# Designing a minibinder against ribosomal protein bS6

The target is small ribosomal subunit protein bS6 from Candidatus Woykebacteria.

Target sequence: MNEYELAVMAKISTPQEEKNFIEEIKRLIEAIKGEAIEISELGKKRLSFPIKKQTEGNYWQISFRLSGSLPDTLNKKIKIMEPLLRHMIVKKEKVKAEILSAQKTK

Starting binder sequence: SEPIKIFNKLLNKVKSSGIPIPEYLVEELEKVKYSDDIYELYEALKEFHKELYKLAEKEPKYMFKMKMLLFEIEGAMDALEELMEEEEKEKGNN

Here is the predicted structure of the unmutated complex.
Amino acid sequence: MNEYELAVMAKISTPQEEKNFIEEIKRLIEAIKGEAIEISELGKKRLSFPIKKQTEGNYWQISFRLSGSLPDTLNKKIKIMEPLLRHMIVKKEKVKAEILSAQKTK
Amino acid sequence: SEPIKIFNKLLNKVKSSGIPIPEYLVEELEKVKYSDDIYELYEALKEFHKELYKLAEKEPKYMFKMKMLLFEIEGAMDALEELMEEEEKEKGNN
């Protein structure tokens, strides 16, 4: 299983818009046979450079895992979501996890 | 100038980020911070973004701050692109 972290920044005005946005992200991950592990709401963040005339956005990090490689369709589908300001998917390296485990045993 | 202001606004955020970014990467930005060449400023940000993205893949404890900084770099690059487009229109109208 490969682990990934999705960072998203979006223009969210109401709690219902937040729920709809987060549920759609989960659905897109599930559509590629992925599993969302953890959703961290990191709050409203200021943007030094406006995006779509917005000077702030709400920021989440969603950890998910996938048995195969990351399909390009996930990035494409996230990119076109109406509230989206920025997104990024970063693969978590397993080598780092093994290094941390070795440090613990010393 | 406006490109230099955009670039240095971002450079200041890099320096104040609290992320232990390798000094040689920050120095590459410092070398061009007064450049009159908007394309040189843009390419420096593009290369910095690429290198910082690689660090984000390898350093989980700074991943949130690194991703926020990567988004800010993208914003600065977009702002420079808008100025490049304006400059090209002015030359095309002459």

Every structure and outcome here reflects a computed view of the interface, and none is a laboratory measurement.

Trial 1. The starting binder receives K13Q and K58R, and ranks about the same. Gln13, in helix 1, keeps the hydrogen bond that lysine makes to target Ser48, so that bond appears not to need a charge. Lys58, in helix 3, only grazes target Glu93 and Lys96, and arginine finds no lasting contact. The starting design remains the running best.

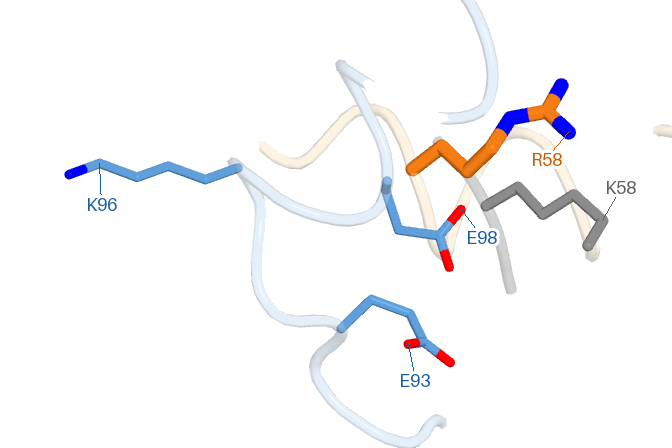
K58R near target Glu93, Lys96 and Glu98, with the old side chain gray, the new one orange and target residues blue. Throughout, dashed lines are the polar contacts of just the one model drawn; the text follows the consensus of the predictions, so the two can differ.

Trial 2. With Y53Q and F64I, predicted affinity is lower. Binder Tyr53 lies against target Met88 and Val90 and hydrogen-bonds to the Ile89 backbone, whereas glutamine merely brushes Ile89. In helix 4, Ile64 retains phenylalanine's contact with target Leu42 but loses Lys45 and Tyr59. Losing either ring could account for the decline.

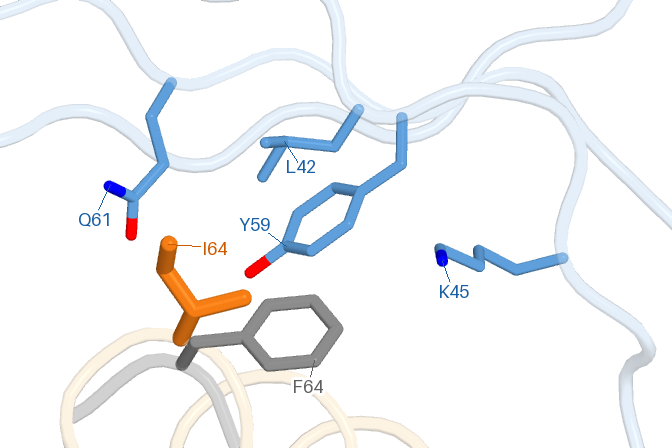
F64I beside target Leu42, Lys45, Tyr59 and Gln61.

Trial 3. E72Y and G75Y give a design that ranks far lower. Binder Glu72 hydrogen-bonds to both the side chain and backbone of target Ser48, while Gly75 sits lightly against target Phe49 and Arg86. Neither tyrosine can be placed reliably, so lost hydrogen bonds and crowding are only possible explanations.

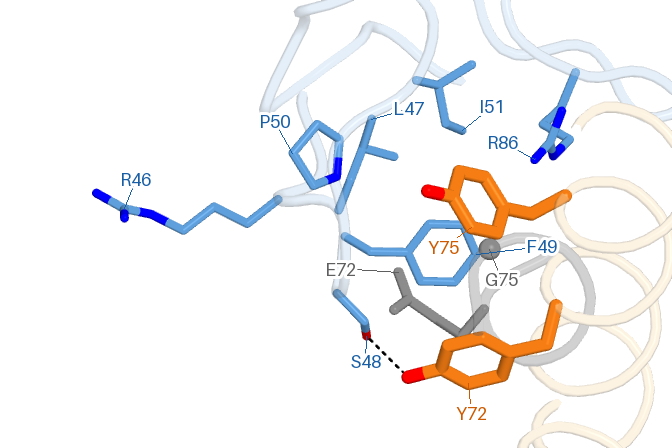
E72Y and G75Y with target Leu47, Ser48, Phe49 and Arg86.

Trial 4. The pair M68L and G75N is far inferior by the score. Binder Met68 rests on target Met9, Lys45 and Tyr59, which the shorter leucine scarcely reaches. Asn75 adds contacts with target Phe49 and Ile51 and a hydrogen bond to Arg86, while binder Phe64 loses target Lys45. The effects of the two mutations cannot be separated here.

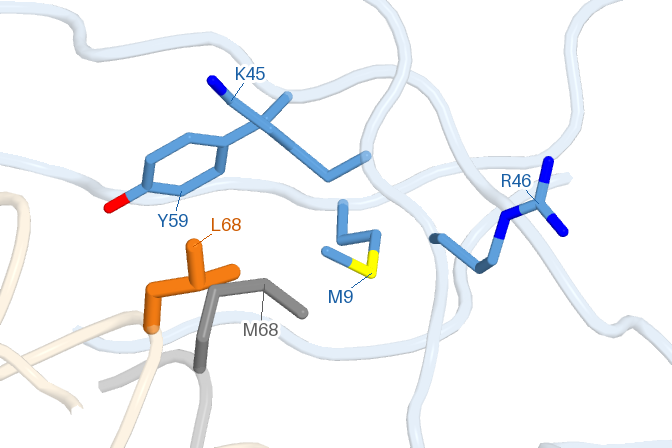
M68L among target Met9, Lys45, Arg46 and Tyr59.

Trial 5. Combining G75N with D78M is expected to give a much weaker binder. Asn75 hydrogen-bonds to the backbone of target Ser48 and Phe49, and Met78 trades a salt bridge with target Arg86 for packing against Ile51, Arg86 and His87. The binder shifts, and its Tyr53 loses the bond to target Ile89. Local gains seem to come at the expense of the wider fit.

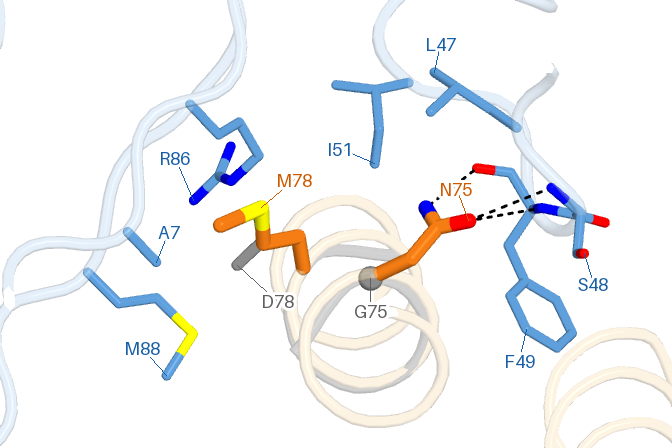
G75N and D78M near target Ser48, Phe49, Ile51 and Arg86, with the old binder laid onto the new pose.

Trial 6. F64W with E72L ranks far lower. Tryptophan enlarges the ring that meets target Leu42, Lys45 and Tyr59, and leucine's side chain cannot reproduce glutamate's hydrogen bonds to target Ser48. The modelled arrangement is too uncertain to show which matters.

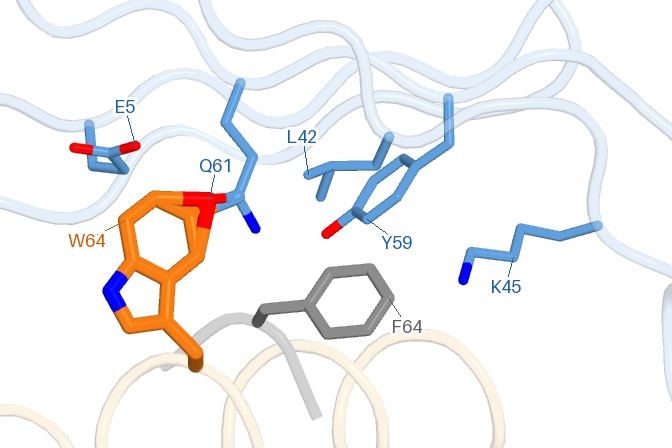
F64W with target Leu42, Lys45, Tyr59 and Gln61.

Trial 7. After K9E and F64L, predicted affinity is lower. Binder Glu9 still touches target Phe49 but lacks lysine's hydrogen bond to the Ser48 backbone, as expected when a donor becomes a carboxylate. Leu64 keeps target Leu42 and Tyr59 and gives up Lys45. Either loss may contribute.

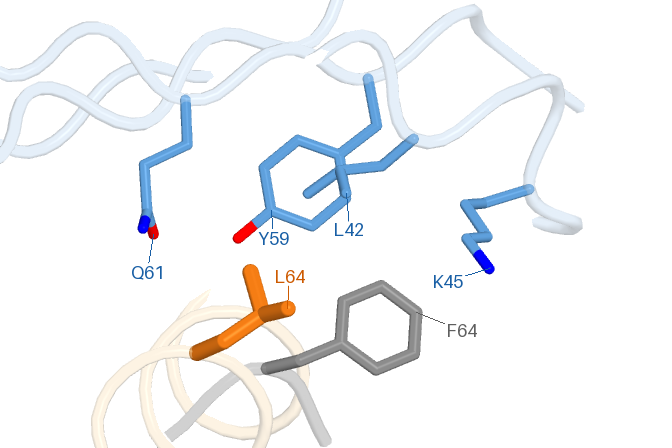
F64L facing target Leu42, Lys45, Tyr59 and Gln61.

Trial 8. Y53E and L70F together are inferior by the score. Binder Glu53 keeps neither the packing nor the backbone hydrogen bond of tyrosine, while Phe70 meets target Met88 just as leucine does. Neighboring contacts also rearrange, but this result and trial 2 both suggest that Tyr53 is worth keeping.

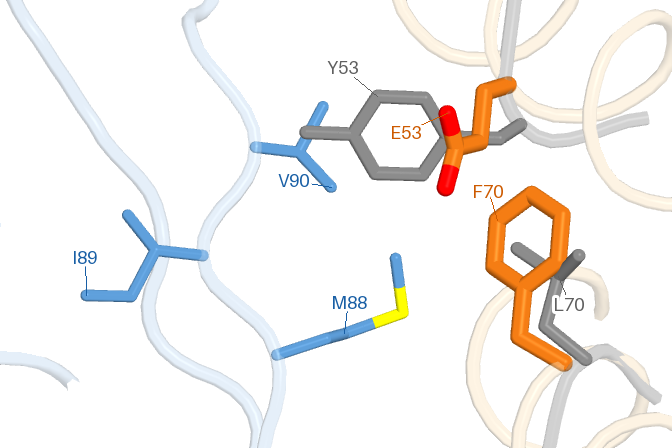
Y53E and L70F along target Met88, Ile89 and Val90.

Trial 9. E57Q and M68L, still made on the starting design, rank higher. Binder Glu57 sits close to the like-charged target Glu93. Neutral glutamine keeps the contact with target Val90, and its backbone hydrogen-bonds to that of Glu93. Leu68 holds target Lys45 and Tyr59 but loses Met9. Relief of repulsion is a plausible cause, though it is not tested alone. Both mutations enter the running best.

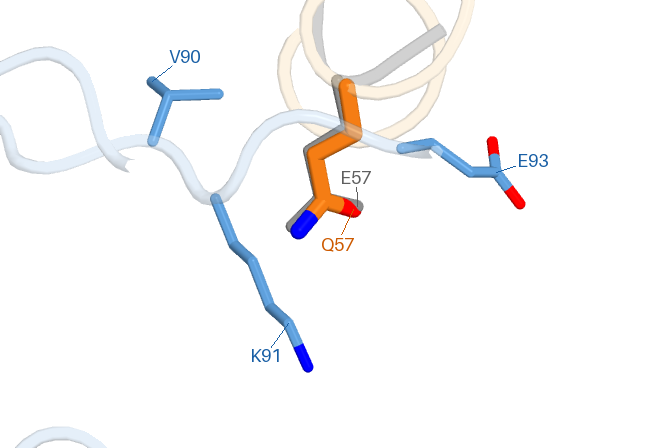
E57Q beside target Val90, Lys91 and Glu93.

Trial 10. With K9W and K13D, the design is expected to be a far weaker binder. Both lysines of helix 1 donate hydrogen bonds to target Ser48, and their replacements have no dependable modelled position. A bulky ring and a short acid may be poor substitutes for long, flexible donors.

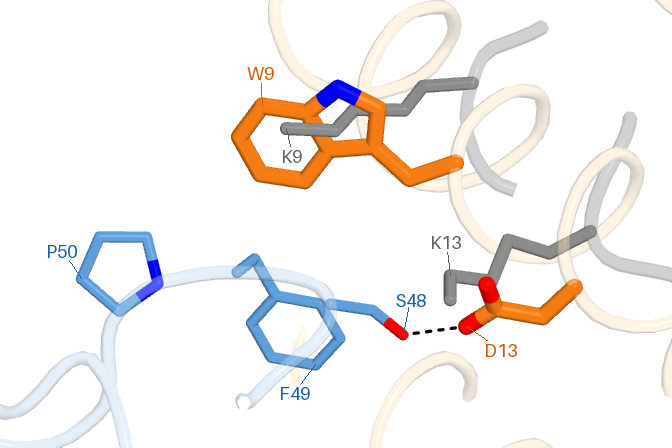
K9W and K13D at target Ser48, Phe49 and Pro50.

Trial 11. K9E plus F71L makes predicted affinity much lower. Glu9 again forfeits the bond to the target Ser48 backbone. Binder Phe71 spans target Ala7, Met9, Tyr59, Arg86, His87 and Met88, and the smaller leucine no longer reaches Ala7 or Tyr59. Poorer coverage of these strands probably adds to any cost at position 9.

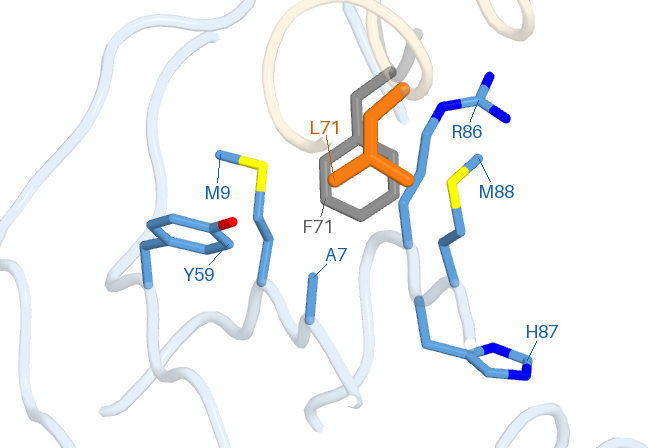
F71L over target Ala7, Met9, Tyr59 and Met88.

Trial 12. The design carrying F64R and K67M is superior by the score. Arg64 keeps target Leu42, exchanges Tyr59 for Gln61 and hydrogen-bonds to Ser40. Met67 surrenders lysine's salt bridge to target Glu5 and hydrogen bond to Gln61, yet lies against Glu5, Ala7, Met88 and Val90. This largely nonpolar patch may prefer an uncharged chain, although the gain could equally come from arginine. Both mutations are carried forward.

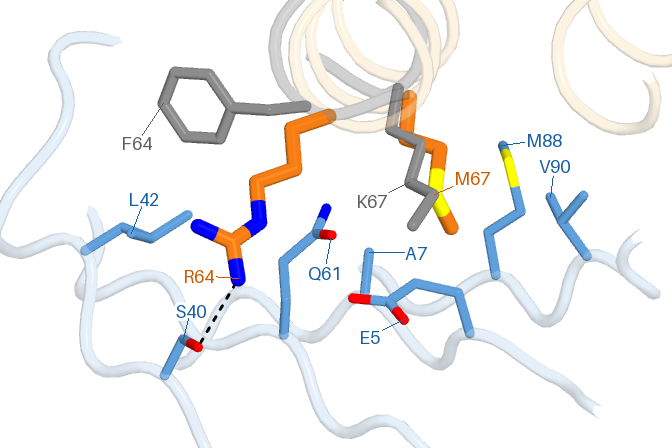
K67M and F64R with target Glu5, Ala7, Ser40, Leu42, Gln61 and Met88.

Trial 13. K13I and K91G leave predicted affinity essentially unchanged. Ile13 loses the hydrogen bond to target Ser48 and only skims that loop, which suggests the bond is dispensable. Binder position 91 makes no persistent contact with either residue in place. Neither mutation is kept.

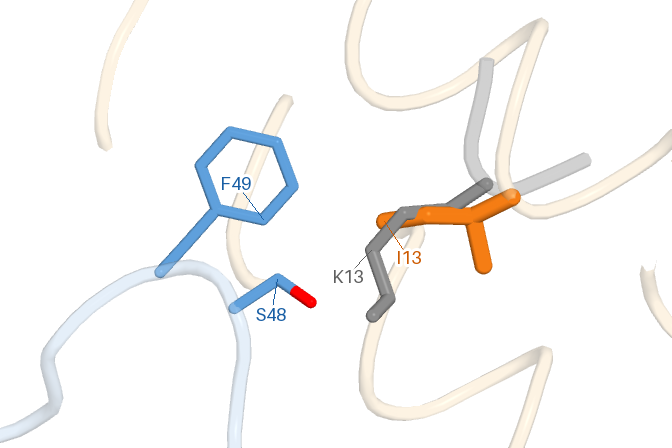
K13I next to target Ser48 and Phe49.

Trial 14. I19L with G75S ranks lower. Binder position 19, in a loop, engages the target neither before nor after. Ser75 presses against target Leu47 and Phe49, while binder Phe71 loses target Met9. Even a small side chain at 75 may disturb the seating of helix 4, though an indirect effect of Leu19 is possible.

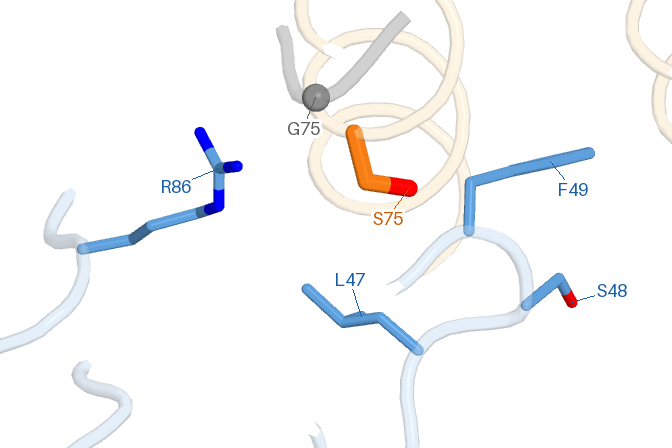
G75S near target Leu47, Ser48, Phe49 and Arg86.

Trial 15. A76S and A79V are expected to make a weaker binder. Polar Ser76 largely loses alanine's contact with target Phe49, and Val79 now leans on that ring. Binder Leu10 also parts from Phe49, and Lys9 stops packing against target Ser48. The small alanines may let this target loop settle against helices 1 and 4 together.

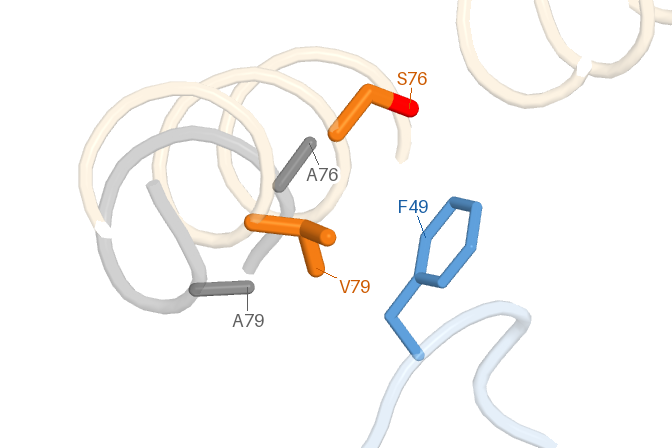
A76S and A79V around target Phe49.

Trial 16. K58E and F71M come out about level with the running best. Glu58 has only a faint contact with target Glu93, where lysine rests against it. Met71 loses target Met9 but, unlike leucine, still reaches Ala7 and Tyr59, suggesting that nonpolar reach matters more than aromaticity. The running best is unchanged.

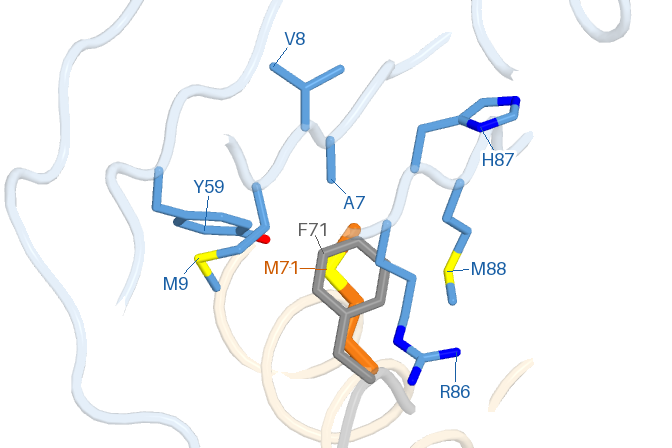
F71M over target Ala7, Met9, Tyr59 and Met88.

Trial 17. Q57F and G75I prove far inferior by the score. Phe57 loses the backbone hydrogen bond to target Glu93 and hardly engages Val90. Ile75 meets target Phe49 and Ile51, while binder Leu10 and Tyr53 lose target Phe49 and Met88, respectively. Bulk at 75 is again suspect, but Phe57 may share the responsibility.

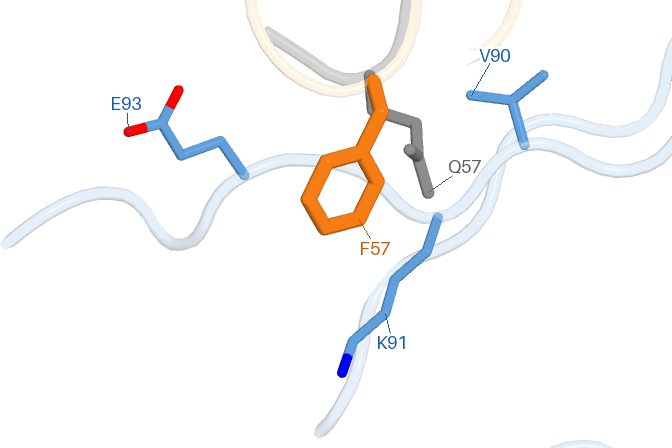
Q57F beside target Val90, Lys91 and Glu93.

Trial 18. With L70F and F71Y, predicted affinity is far lower. Phe70 keeps the contact with target Met88. Tyr71 hydrogen-bonds to the backbone of target Ala7 but no longer packs against Ala7 or Met88. Burying a hydroxyl may cost more than the bond returns, although L70F, also present in trial 8, could contribute.

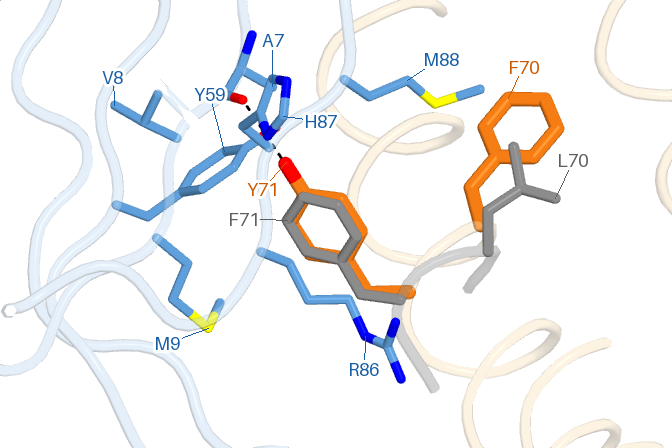
F71Y and L70F with target Ala7, Met9, Tyr59 and Met88.

The overall best is the design from trial 12, which carries E57Q, F64R, K67M and M68L. It ranks far higher than the start, and its interface is predicted with confidence.

Final binder sequence: SEPIKIFNKLLNKVKSSGIPIPEYLVEELEKVKYSDDIYELYEALKEFHKELYKLAQKEPKYMRKMMLLLFEIEGAMDALEELMEEEEKEKGNN

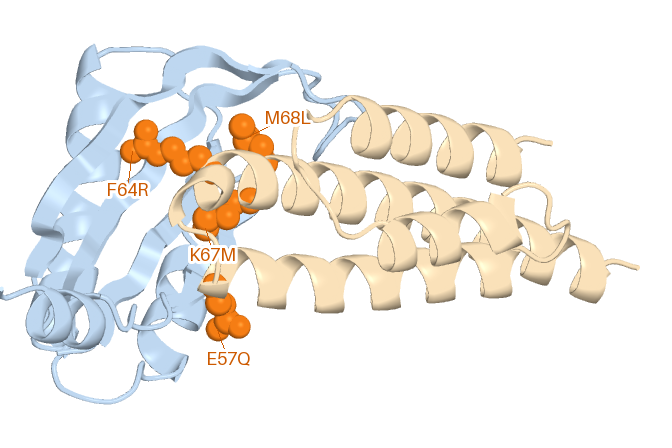
The final complex, with the target pale blue, the binder pale orange and side chains that differ from the start as orange spheres.

Against this target's strands, the predictions favor a nonpolar face on binder helix 4. Phe71 is at its center, with methionine apparently tolerated, and Met67, Leu68 and Leu70 extend it over target Ala7, Tyr59, Met88 and Val90. Around that face they favor hydrogen-bonding residues: Tyr53 at the target Ile89 backbone, neutral Gln57 beside target Glu93, and Arg64 reaching target Ser40. Binder Glu74 and Asp78 supply salt bridges to target Arg86.

At the target's Ser48 and Phe49 loop, the favored designs keep binder Lys9 and Glu72 for hydrogen bonds, and Ile6, Leu10 and Ala76 for packing. Binder positions 13 and 58 appear more permissive. Because the mutations come in pairs, individual preferences remain inferences. The predictions argue against every tested replacement of Gly75, even those that add contacts, as well as an acid at 9, loss of Tyr53 or Glu72, phenylalanine at 70, and leucine or tyrosine at 71.